User: The target is regulator of nucleoside diphosphate kinase from Leeuwenhoekiella, and the binder is a 67-residue minibinder.
Target sequence: MKYNHFLLEKKEYVHLKKVMNFSHHLIQDSYGCALRVLDAKLHSARIWDAQHMPNDVVRLHSNVLLALGSKELNTTLILNSNVSEDSQETSVLTALGAAILGCAAGDTVQYFKDGNYFDLYIKCVEQQDTFIDSFML
Starting binder, the first baseline: LEELKRRLDKMDEKLMKLAKYAQDMSDEEFQTYIDALDLVFFLQQRVFLAMEERRRREGGGSSSPNN

Here is the predicted structure of the unmutated complex.
């Protein structure tokens, strides 16, 4: 792990904490693995100001290129569970999204789906300058 | 109960509007802000449980089979 910790930006941490509180998941455990991964990250991550976050760390709204075996996936990590018809979005509430959040380009991570562990490699992270509300004001 | 829920939901909304200032908070201020979010959530949970208990007494596990 490049930075020896998962890294989360302060505003990102607040929104993730809200989602964890709101998710109730009570309901479920249909999101159980993803929620457990996110909860562990909230407890163990280093929290940084936005201007100090490395550009190669996966953040909310990052564009991420992943290698899954012989296949590549280019996706944008998003917070909510409503994946739009834009099929290139991944919710942080999924096993894949939860696994990559706060990791860096060059990291290999495992995620669990359908009874199996999968290795994925984070090839590239591009930040979107659409933290518009943070930077435009 | 309903009014208390409404007020807590409004408090939560106002707290979330401060998220855009998180990077301007010191670490101590940020922790206080997080603690406030946690407190409001804790109270929302207590109100939810109280409303569920009231609903359970009215409907019970064997809900009225007829109306």
């Amino acid at each position: 792990m490049k930075y020896n910790h998962f890294l989360l930006e302060k505003k990102e941490y607040v929104h993730l904490k809200k989602v964890m509180n709101f998710s109730h998941h009570l309901i479920q455990d249909s999101y159980g693995c993803a929620l457990r991964v996110l909860d562990a990250k909230l407890h163990s991550a280093r929290i940084w100001d936005a201007q100090h976050m490395p550009n190669d760390v996966v953040r909310l709204h990052s564009n991420v290129l992943l290698a899954l075996g012989s296949k590549e996936l280019n996706t944008t990590l998003i917070l909510n569970s409503n994946v739009s018809e834009d099929s290139q979005e991944t919710s942080v509430l999924t096993a894949l999204g939860a696994a990559i959040l706060g990791c860096a380009a060059g990291d290999t991570v495992q995620y669990f789906k359908d009874g199996n562990y999968f290795d994925l490699y984070i090839k590239c992270v591009e930040q979107q300058d659409t933290f518009i509300d943070s930077f435009m004001l | 109960l309903e009014e208390l829920k409404r007020r807590l939901d409004k408090m939560d909304e106002k707290l979330m509007k401060l998220a855009k200032y998180a990077q301007d908070m010191s670490d101590e201020e940020f922790q206080t802000y997080i603690d406030a979010l946690d407190l409001v959530f804790f109270l929302q949970q207590r109100v939810f449980l109280a409303m569920e208990e009231r609903r359970r007494r009215e409907g019970g596990g064997s809900s009225s089979p007829n109306n």
The structures and the binding changes discussed here are all computed by a model; none has been observed in an experiment. What is the expected binding outcome of Phe30Leu, in the binder's second helix?

Advisor: Probably diminished binding, by a large margin. In the baseline, the binder's Phe30 lies against the target's Lys10, Tyr13, Val14 and Ile47. The model finds no dependable placement for the mutant, so its new contacts can't be read. Leucine is also nonpolar, but it is smaller and has no aromatic ring, so it probably fills this site less well. The baseline stays as it is.

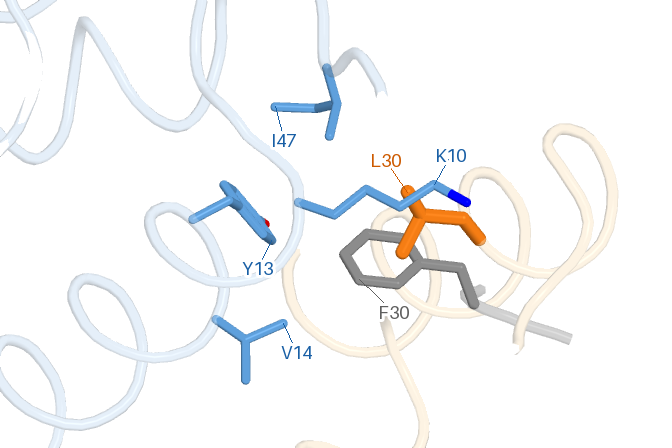
Phe30Leu in close-up, with the old side chain in gray, the new one in orange and the target's Lys10, Tyr13, Val14 and Ile47 in blue. Each close-up shows one of several predicted models, with close polar atoms joined by dashes; a bond that most other predictions lack is treated as absent in the text.

User: Tell me whether Ala22Lys, in the binder's first helix, affects how the binder binds the target.

Advisor: It seems to: binding is predicted to weaken greatly. Ala22 is a small residue resting against the target's Lys10. The mutant's pose is too uncertain to show where the new lysine goes. A likely reason is that a long, charged side chain replaces a small, nonpolar one at a close contact, and its positive charge also faces a lysine. The mutation is not kept.

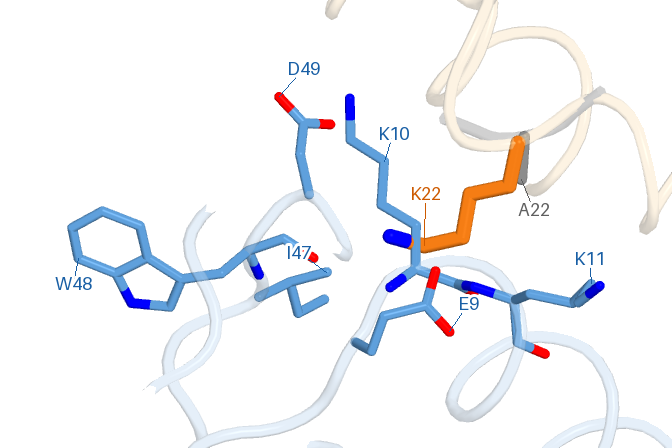
Ala22Lys laid onto the baseline's pose, with the target's Glu9, Lys10, Lys11, Ile47, Trp48 and Asp49.

User: State how the Asp35Asn substitution, in the second helix, alters the interaction between the binder and the target.

Advisor: It is predicted to leave the interaction essentially unaltered. Asp35 has no steady contact with the target, and neither does the asparagine that replaces it. The mutation removes a negative charge, but apparently at a place where the target doesn't feel it. With nothing gained, the baseline remains the starting design.

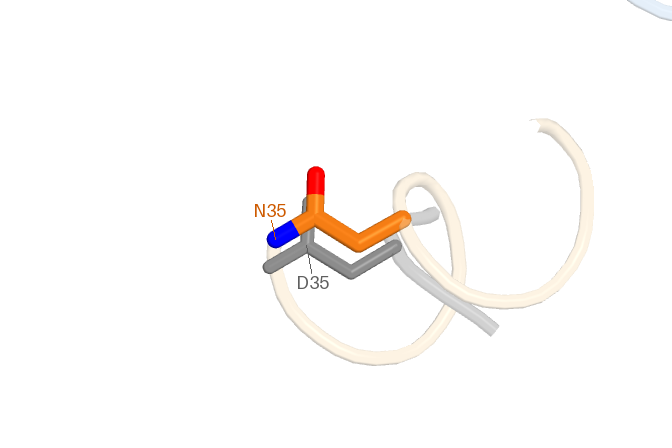
Asp35Asn in close-up, where no target residue is near enough to be drawn.

User: What is the expected binding outcome of a triple mutant, Asp27Lys, Phe30Arg and Ile34Thr, all in the second helix?

Advisor: Probably much diminished binding. In the baseline, Asp27 forms a salt bridge with the target's Lys10, Phe30 covers Lys10, Tyr13, Val14 and Ile47, and Ile34 rests on Tyr13 and Lys17. No reliable pose emerges for the mutant. Two of the mutations bring positive charge to a lysine-rich surface, which probably repels it, but the three were made together and their shares can't be separated. None is carried forward.

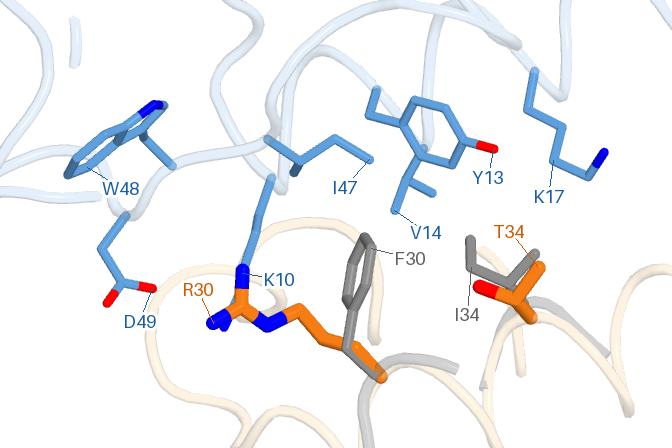
Phe30Arg and Ile34Thr laid onto the baseline's pose, with the target's Lys10, Tyr13, Val14, Lys17, Ile47, Trp48 and Asp49.

User: Tell me whether combining Met16Arg and Ala19Leu, in the first helix, with Phe41Met, in the second, affects how the binder binds the target.

Advisor: It seems to: binding is predicted to weaken. Before the change, Met16 lies against the target's Val14, His15 and Lys18, Ala19 against Val14, and Phe41 against Asn21. The model can't place the mutant with confidence. Arginine near Lys18 would put like charges together, which may contribute, though the other two mutations could matter as much. The baseline is unchanged.

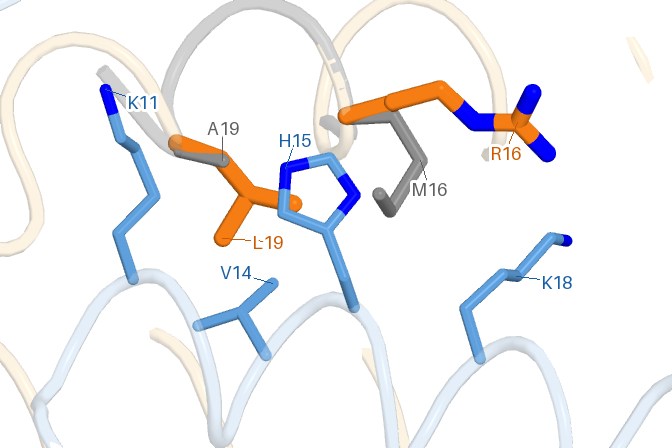
Met16Arg and Ala19Leu laid onto the baseline's pose, with the target's Lys11, Val14, His15 and Lys18.

User: Back to position 30 alone. State how the Phe30Asp substitution alters the interaction between the binder and the target.

Advisor: The interaction is predicted to be greatly diminished. The binder gives up the aromatic ring that touches the target's Lys10, Tyr13, Val14 and Ile47, and the replacement has no trustworthy pose. Aspartate could in principle attract Lys10, but it is small and charged, so it probably can't replace the nonpolar contact with Val14 and Ile47. Phe30 stays.

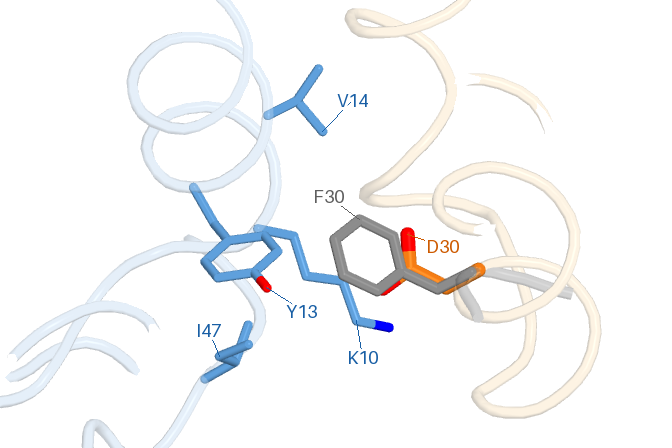
Phe30Asp laid onto the baseline's pose, with the target's Lys10, Tyr13, Val14 and Ile47.

User: What is the expected binding outcome of Ala22Asp, which puts a negative charge where lysine was tried earlier?

Advisor: Probably diminished binding. Ala22 sits against the target's Lys10, so an acidic residue might look like a natural partner, yet the prediction goes the other way and the mutant's pose is unclear. Since lysine and aspartate both do worse here, charge sign alone can't be the explanation. More likely, the site favors something small and nonpolar. Ala22 is retained.

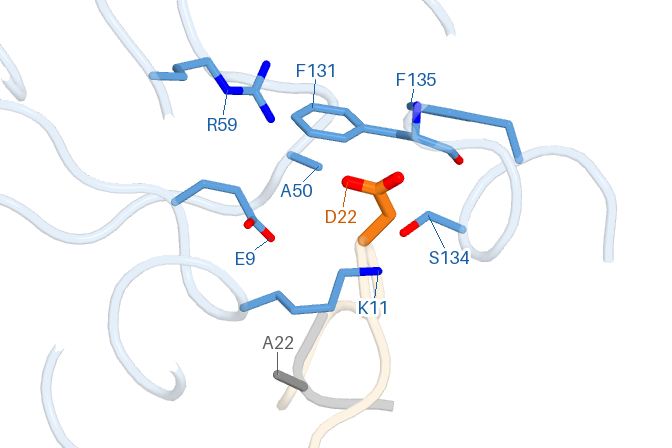
Ala22Asp laid onto the baseline's pose, with the target's Glu9, Lys11, Ala50, Arg59, Phe131, Ser134 and Phe135.

User: Tell me whether Ile34Asp, Leu37Val and Ala50Glu together, all in the second helix, affect how the binder binds the target.

Advisor: They seem to: binding is predicted to weaken. Ile34 rests on the target's Tyr13 and Lys17, Leu37 makes only slight contact with Val14, and Ala50 has no steady contact at all. The mutant has no pose firm enough to interpret. The loss of nonpolar surface at position 34 is a plausible cause, but the trial doesn't isolate it. All three mutations are dropped.

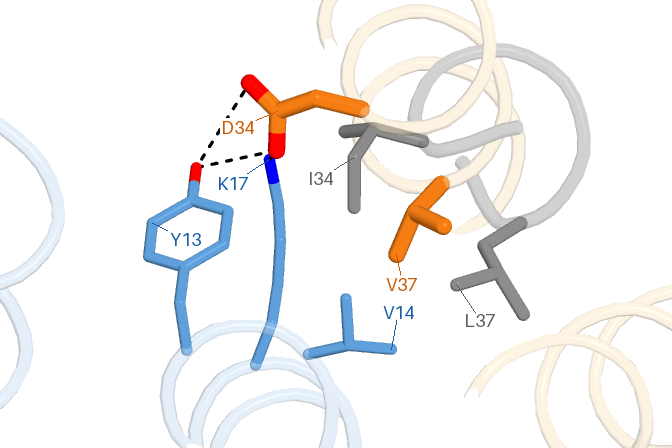
Ile34Asp and Leu37Val in close-up, with the target's Tyr13, Val14 and Lys17.

User: State how Ala19Ile, in the first helix, together with Phe30Met and Ile34Lys, in the second, alters the interaction between the binder and the target.

Advisor: The interaction is predicted to be diminished. Ala19 touches the target's Val14, Phe30 spans Lys10, Tyr13, Val14 and Ile47, and Ile34 meets Tyr13 and Lys17. What replaces those contacts is unknown, because the modelled pose is not dependable. Lysine at position 34 would face the target's Lys17, an unfavorable pairing of like charges, though blame can't be assigned within the trio. The starting design is still the baseline.

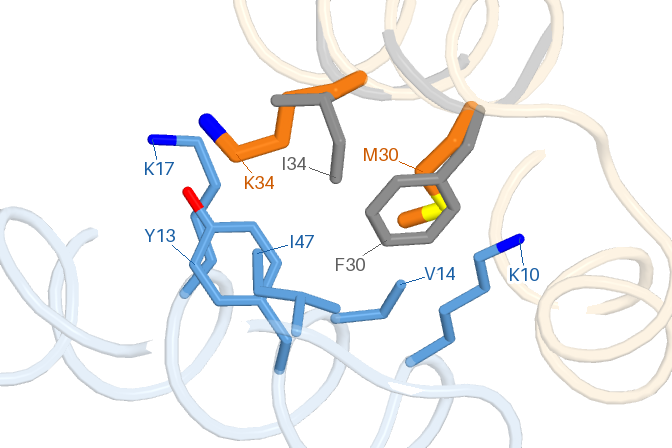
Phe30Met and Ile34Lys laid onto the baseline's pose, with the target's Lys10, Tyr13, Val14, Lys17 and Ile47.

User: What is the expected binding outcome of Gln23Asn, near the end of the first helix?

Advisor: Probably improved binding, and by a large margin. Gln23 makes only marginal contact with the target's Lys10, Asp49 and Ala50. In the mutant, Asn23 is modelled with a hydrogen bond to Glu9, another to the backbone of Ala50, and contact against Ala50 itself. Asparagine has the same amide group on a shorter side chain, which may simply suit this close site better. As the only mutation made, it accounts for the predicted gain. Gln23Asn is carried forward into the new baseline.

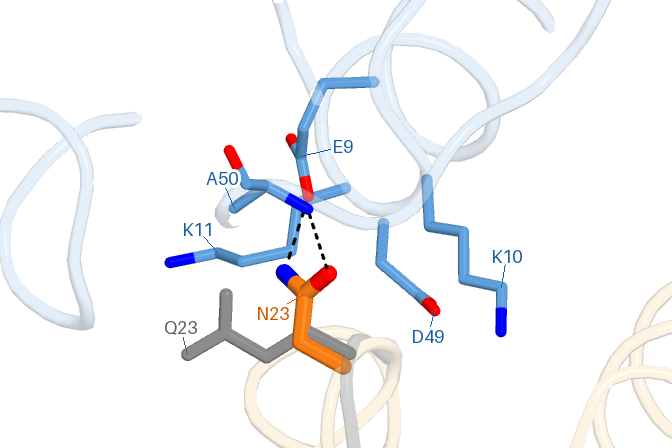
Gln23Asn in close-up, with the target's Glu9, Lys10, Lys11, Asp49 and Ala50.

User: On that new baseline, tell me whether Ser26Glu, in the loop between the helices, with Phe42Tyr and Gln45Arg, in the second helix, affects how the binder binds the target.

Advisor: It seems to: binding is predicted to improve further. At position 45, glutamine's hydrogen bond to the target's His24 gives way to an arginine that hydrogen-bonds to Asn21 and lies against His24. Nearby, the binder's Phe41 now also touches Lys17 and Lys18, and its Gln44 gains a hydrogen bond to Asn21. Ser26 gives up a faint contact with Lys10, position 42 has no steady contact before or after, and Ala22 no longer touches Lys11. Arginine's longer, polar side chain probably helps it reach both Asn21 and His24, but the trial doesn't prove that it drives the gain. All three mutations join Gln23Asn in the baseline.

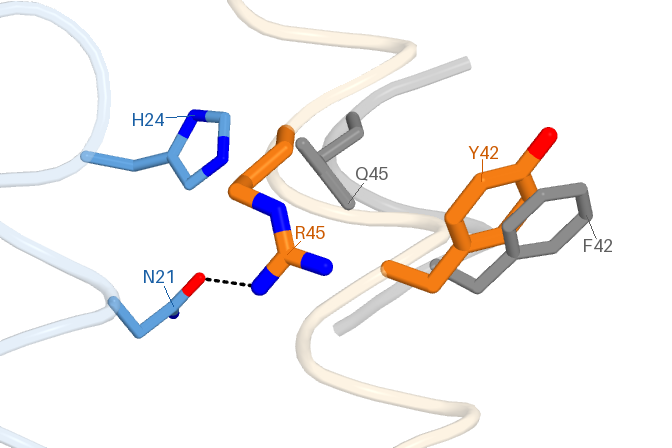
Phe42Tyr and Gln45Arg in close-up, with the target's Asn21 and His24.

User: State how the Arg46Lys substitution, next door in the second helix, alters the interaction between the binder and the target.

Advisor: It is predicted to leave the interaction about the same. Neither Arg46 nor the lysine in its place has a steady contact with the target. The swap also keeps the positive charge, so little would be expected to change. The baseline keeps Arg46.

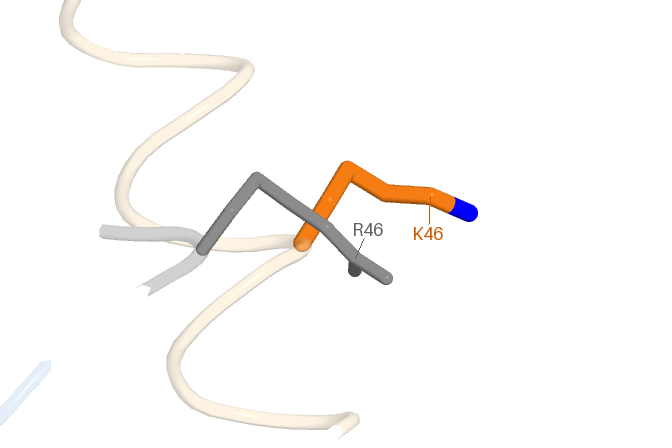
Arg46Lys in close-up, where no target residue is near enough to be drawn.

User: What is the expected binding outcome of Asp27Asn, Asp38Glu and Gln44Leu together, all in the second helix?

Advisor: Probably much diminished binding. In the baseline, Asp27 and Asp38 form salt bridges with the target's Lys10 and Lys17, and Gln44 hydrogen-bonds to Asn21. The mutant's own contacts can't be read from so uncertain a pose. Asparagine lacks the charge for a salt bridge and leucine can't hydrogen-bond through its side chain, so both losses may count. Asp38Glu keeps its charge, and its effect is unclear. None of the three is kept.

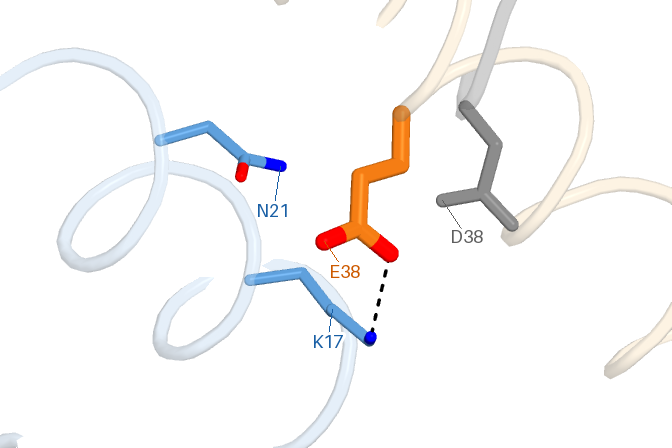
Asp38Glu in close-up, with the target's Lys17 and Asn21.

User: Tell me whether Met25Arg, in the loop, with Asp27Asn and Phe41Trp, in the second helix, affects how the binder binds the target.

Advisor: It seems to: binding is predicted to weaken greatly. Met25 hydrogen-bonds to the target's Lys10 through its own backbone, Asp27 forms a salt bridge with the same lysine, and Phe41 lies against Lys17, Lys18 and Asn21. The model doesn't settle on a pose for the mutant. Around Lys10 the binder gains a positive charge and loses a negative one, a likely handicap, though the larger tryptophan may also play a part. The baseline is unchanged.

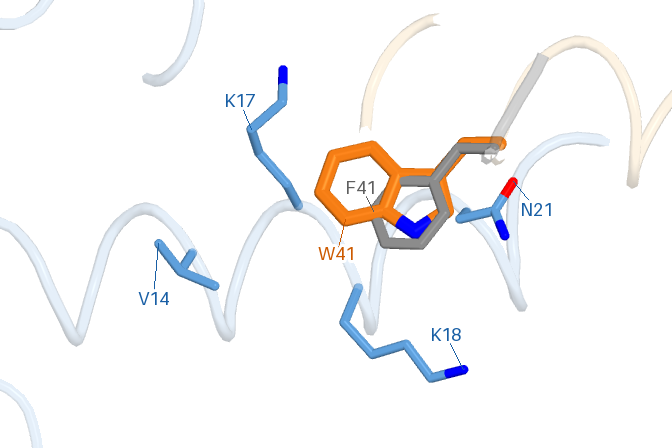
Phe41Trp laid onto the baseline's pose, with the target's Val14, Lys17, Lys18 and Asn21.

User: State how Phe30Pro, Ile34Tyr and Phe41Tyr, all in the second helix, alter the interaction between the binder and the target.

Advisor: The interaction is predicted to be greatly diminished. These mutations touch three contact sites at once: Phe30 on the target's Lys10, Tyr13, Val14 and Ile47; Ile34 on Tyr13 and Lys17; and Phe41 on Lys17, Lys18 and Asn21. No convincing pose comes out for the mutant. Proline tends to disrupt helices and also removes the ring at position 30, so it is a reasonable suspect, but not an isolated one. All three are set aside.

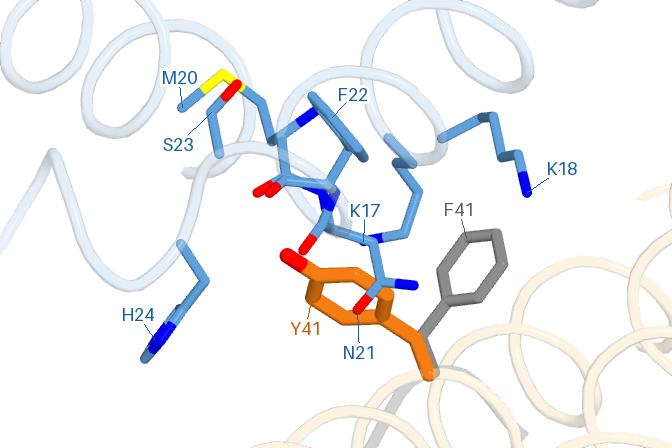
Phe41Tyr laid onto the baseline's pose, with the target's Lys17, Lys18, Met20, Asn21, Phe22, Ser23 and His24.

User: What is the expected binding outcome of Gly61Pro, in the loop that follows the second helix?

Advisor: Probably unchanged binding. Gly61 has no steady contact with the target, and Pro61 has none either. Proline is more rigid than glycine, but here that seems to make no difference to the predicted interface. The baseline keeps Gly61.

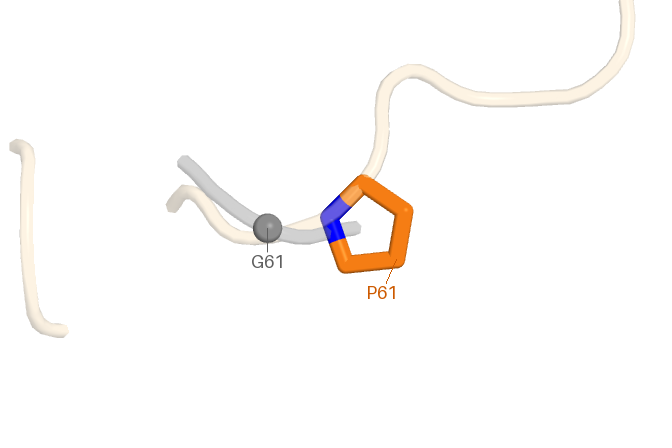
Gly61Pro in close-up, where no target residue is near enough to be drawn.

User: Which design is the best overall, and how does it compare with the start?

Advisor: The best is the baseline carrying Gln23Asn, Ser26Glu, Phe42Tyr and Gln45Arg. It is predicted to bind far better than the starting design, and its modelled interface is a confident one.
Final binder: LEELKRRLDKMDEKLMKLAKYANDMEDEEFQTYIDALDLVFYLQRRVFLAMEERRRREGGGSSSPNN

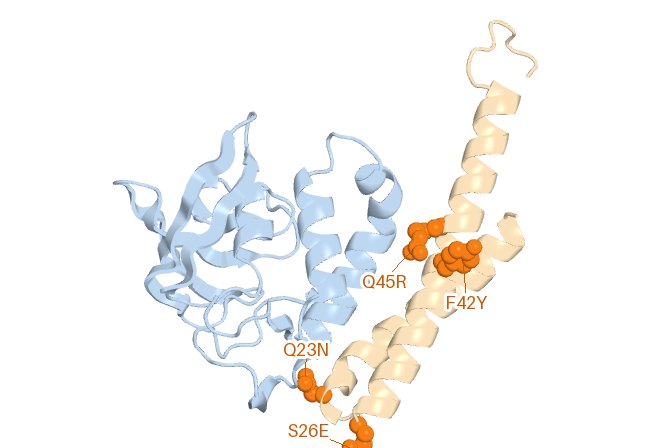
The whole final complex, with the target in pale blue, the binder in pale orange and the side chains that differ from the start as orange spheres.

User: What, then, does this target want from a binder?

Advisor: The predictions favor a nonpolar center ringed by acidic and hydrogen-bonding residues. Phe30 is the clearest anchor: leucine and aspartate each do far worse there on their own, so a large aromatic side chain seems to be needed against the target's Lys10, Tyr13, Val14 and Ile47. Position 22 wants a small, nonpolar residue, since neither charge is tolerated. Position 23 wants asparagine, whose short amide side chain reaches Glu9 and Ala50.

Other lessons are less certain. Met16, Ala19, Ile34 and Phe41 supply further nonpolar contact, and every mutant that changes them is predicted to be worse, but always in combination. The same doubt applies to Asp27 and Asp38, whose negative charges pair with the target's Lys10 and Lys17, and to Gln44, which bonds to Asn21. Asp12, paired with Lys18, and Tyr33 and Phe48, which touch Val14 and His25, are never varied, so only their contacts speak for them. Arg45 looks useful beside Asn21 and His24, though it arrived with two other mutations.

The main things to avoid are polar or charged replacements in the nonpolar center and added positive charge facing the target's lysines. Adding negative charge is no cure-all, as Ala22Asp shows: acidic residues seem to help where they can pair with a lysine without giving up nonpolar contact. Positions 35, 46 and 61, which don't touch the target, tolerate the mutations tried but offer no predicted gain.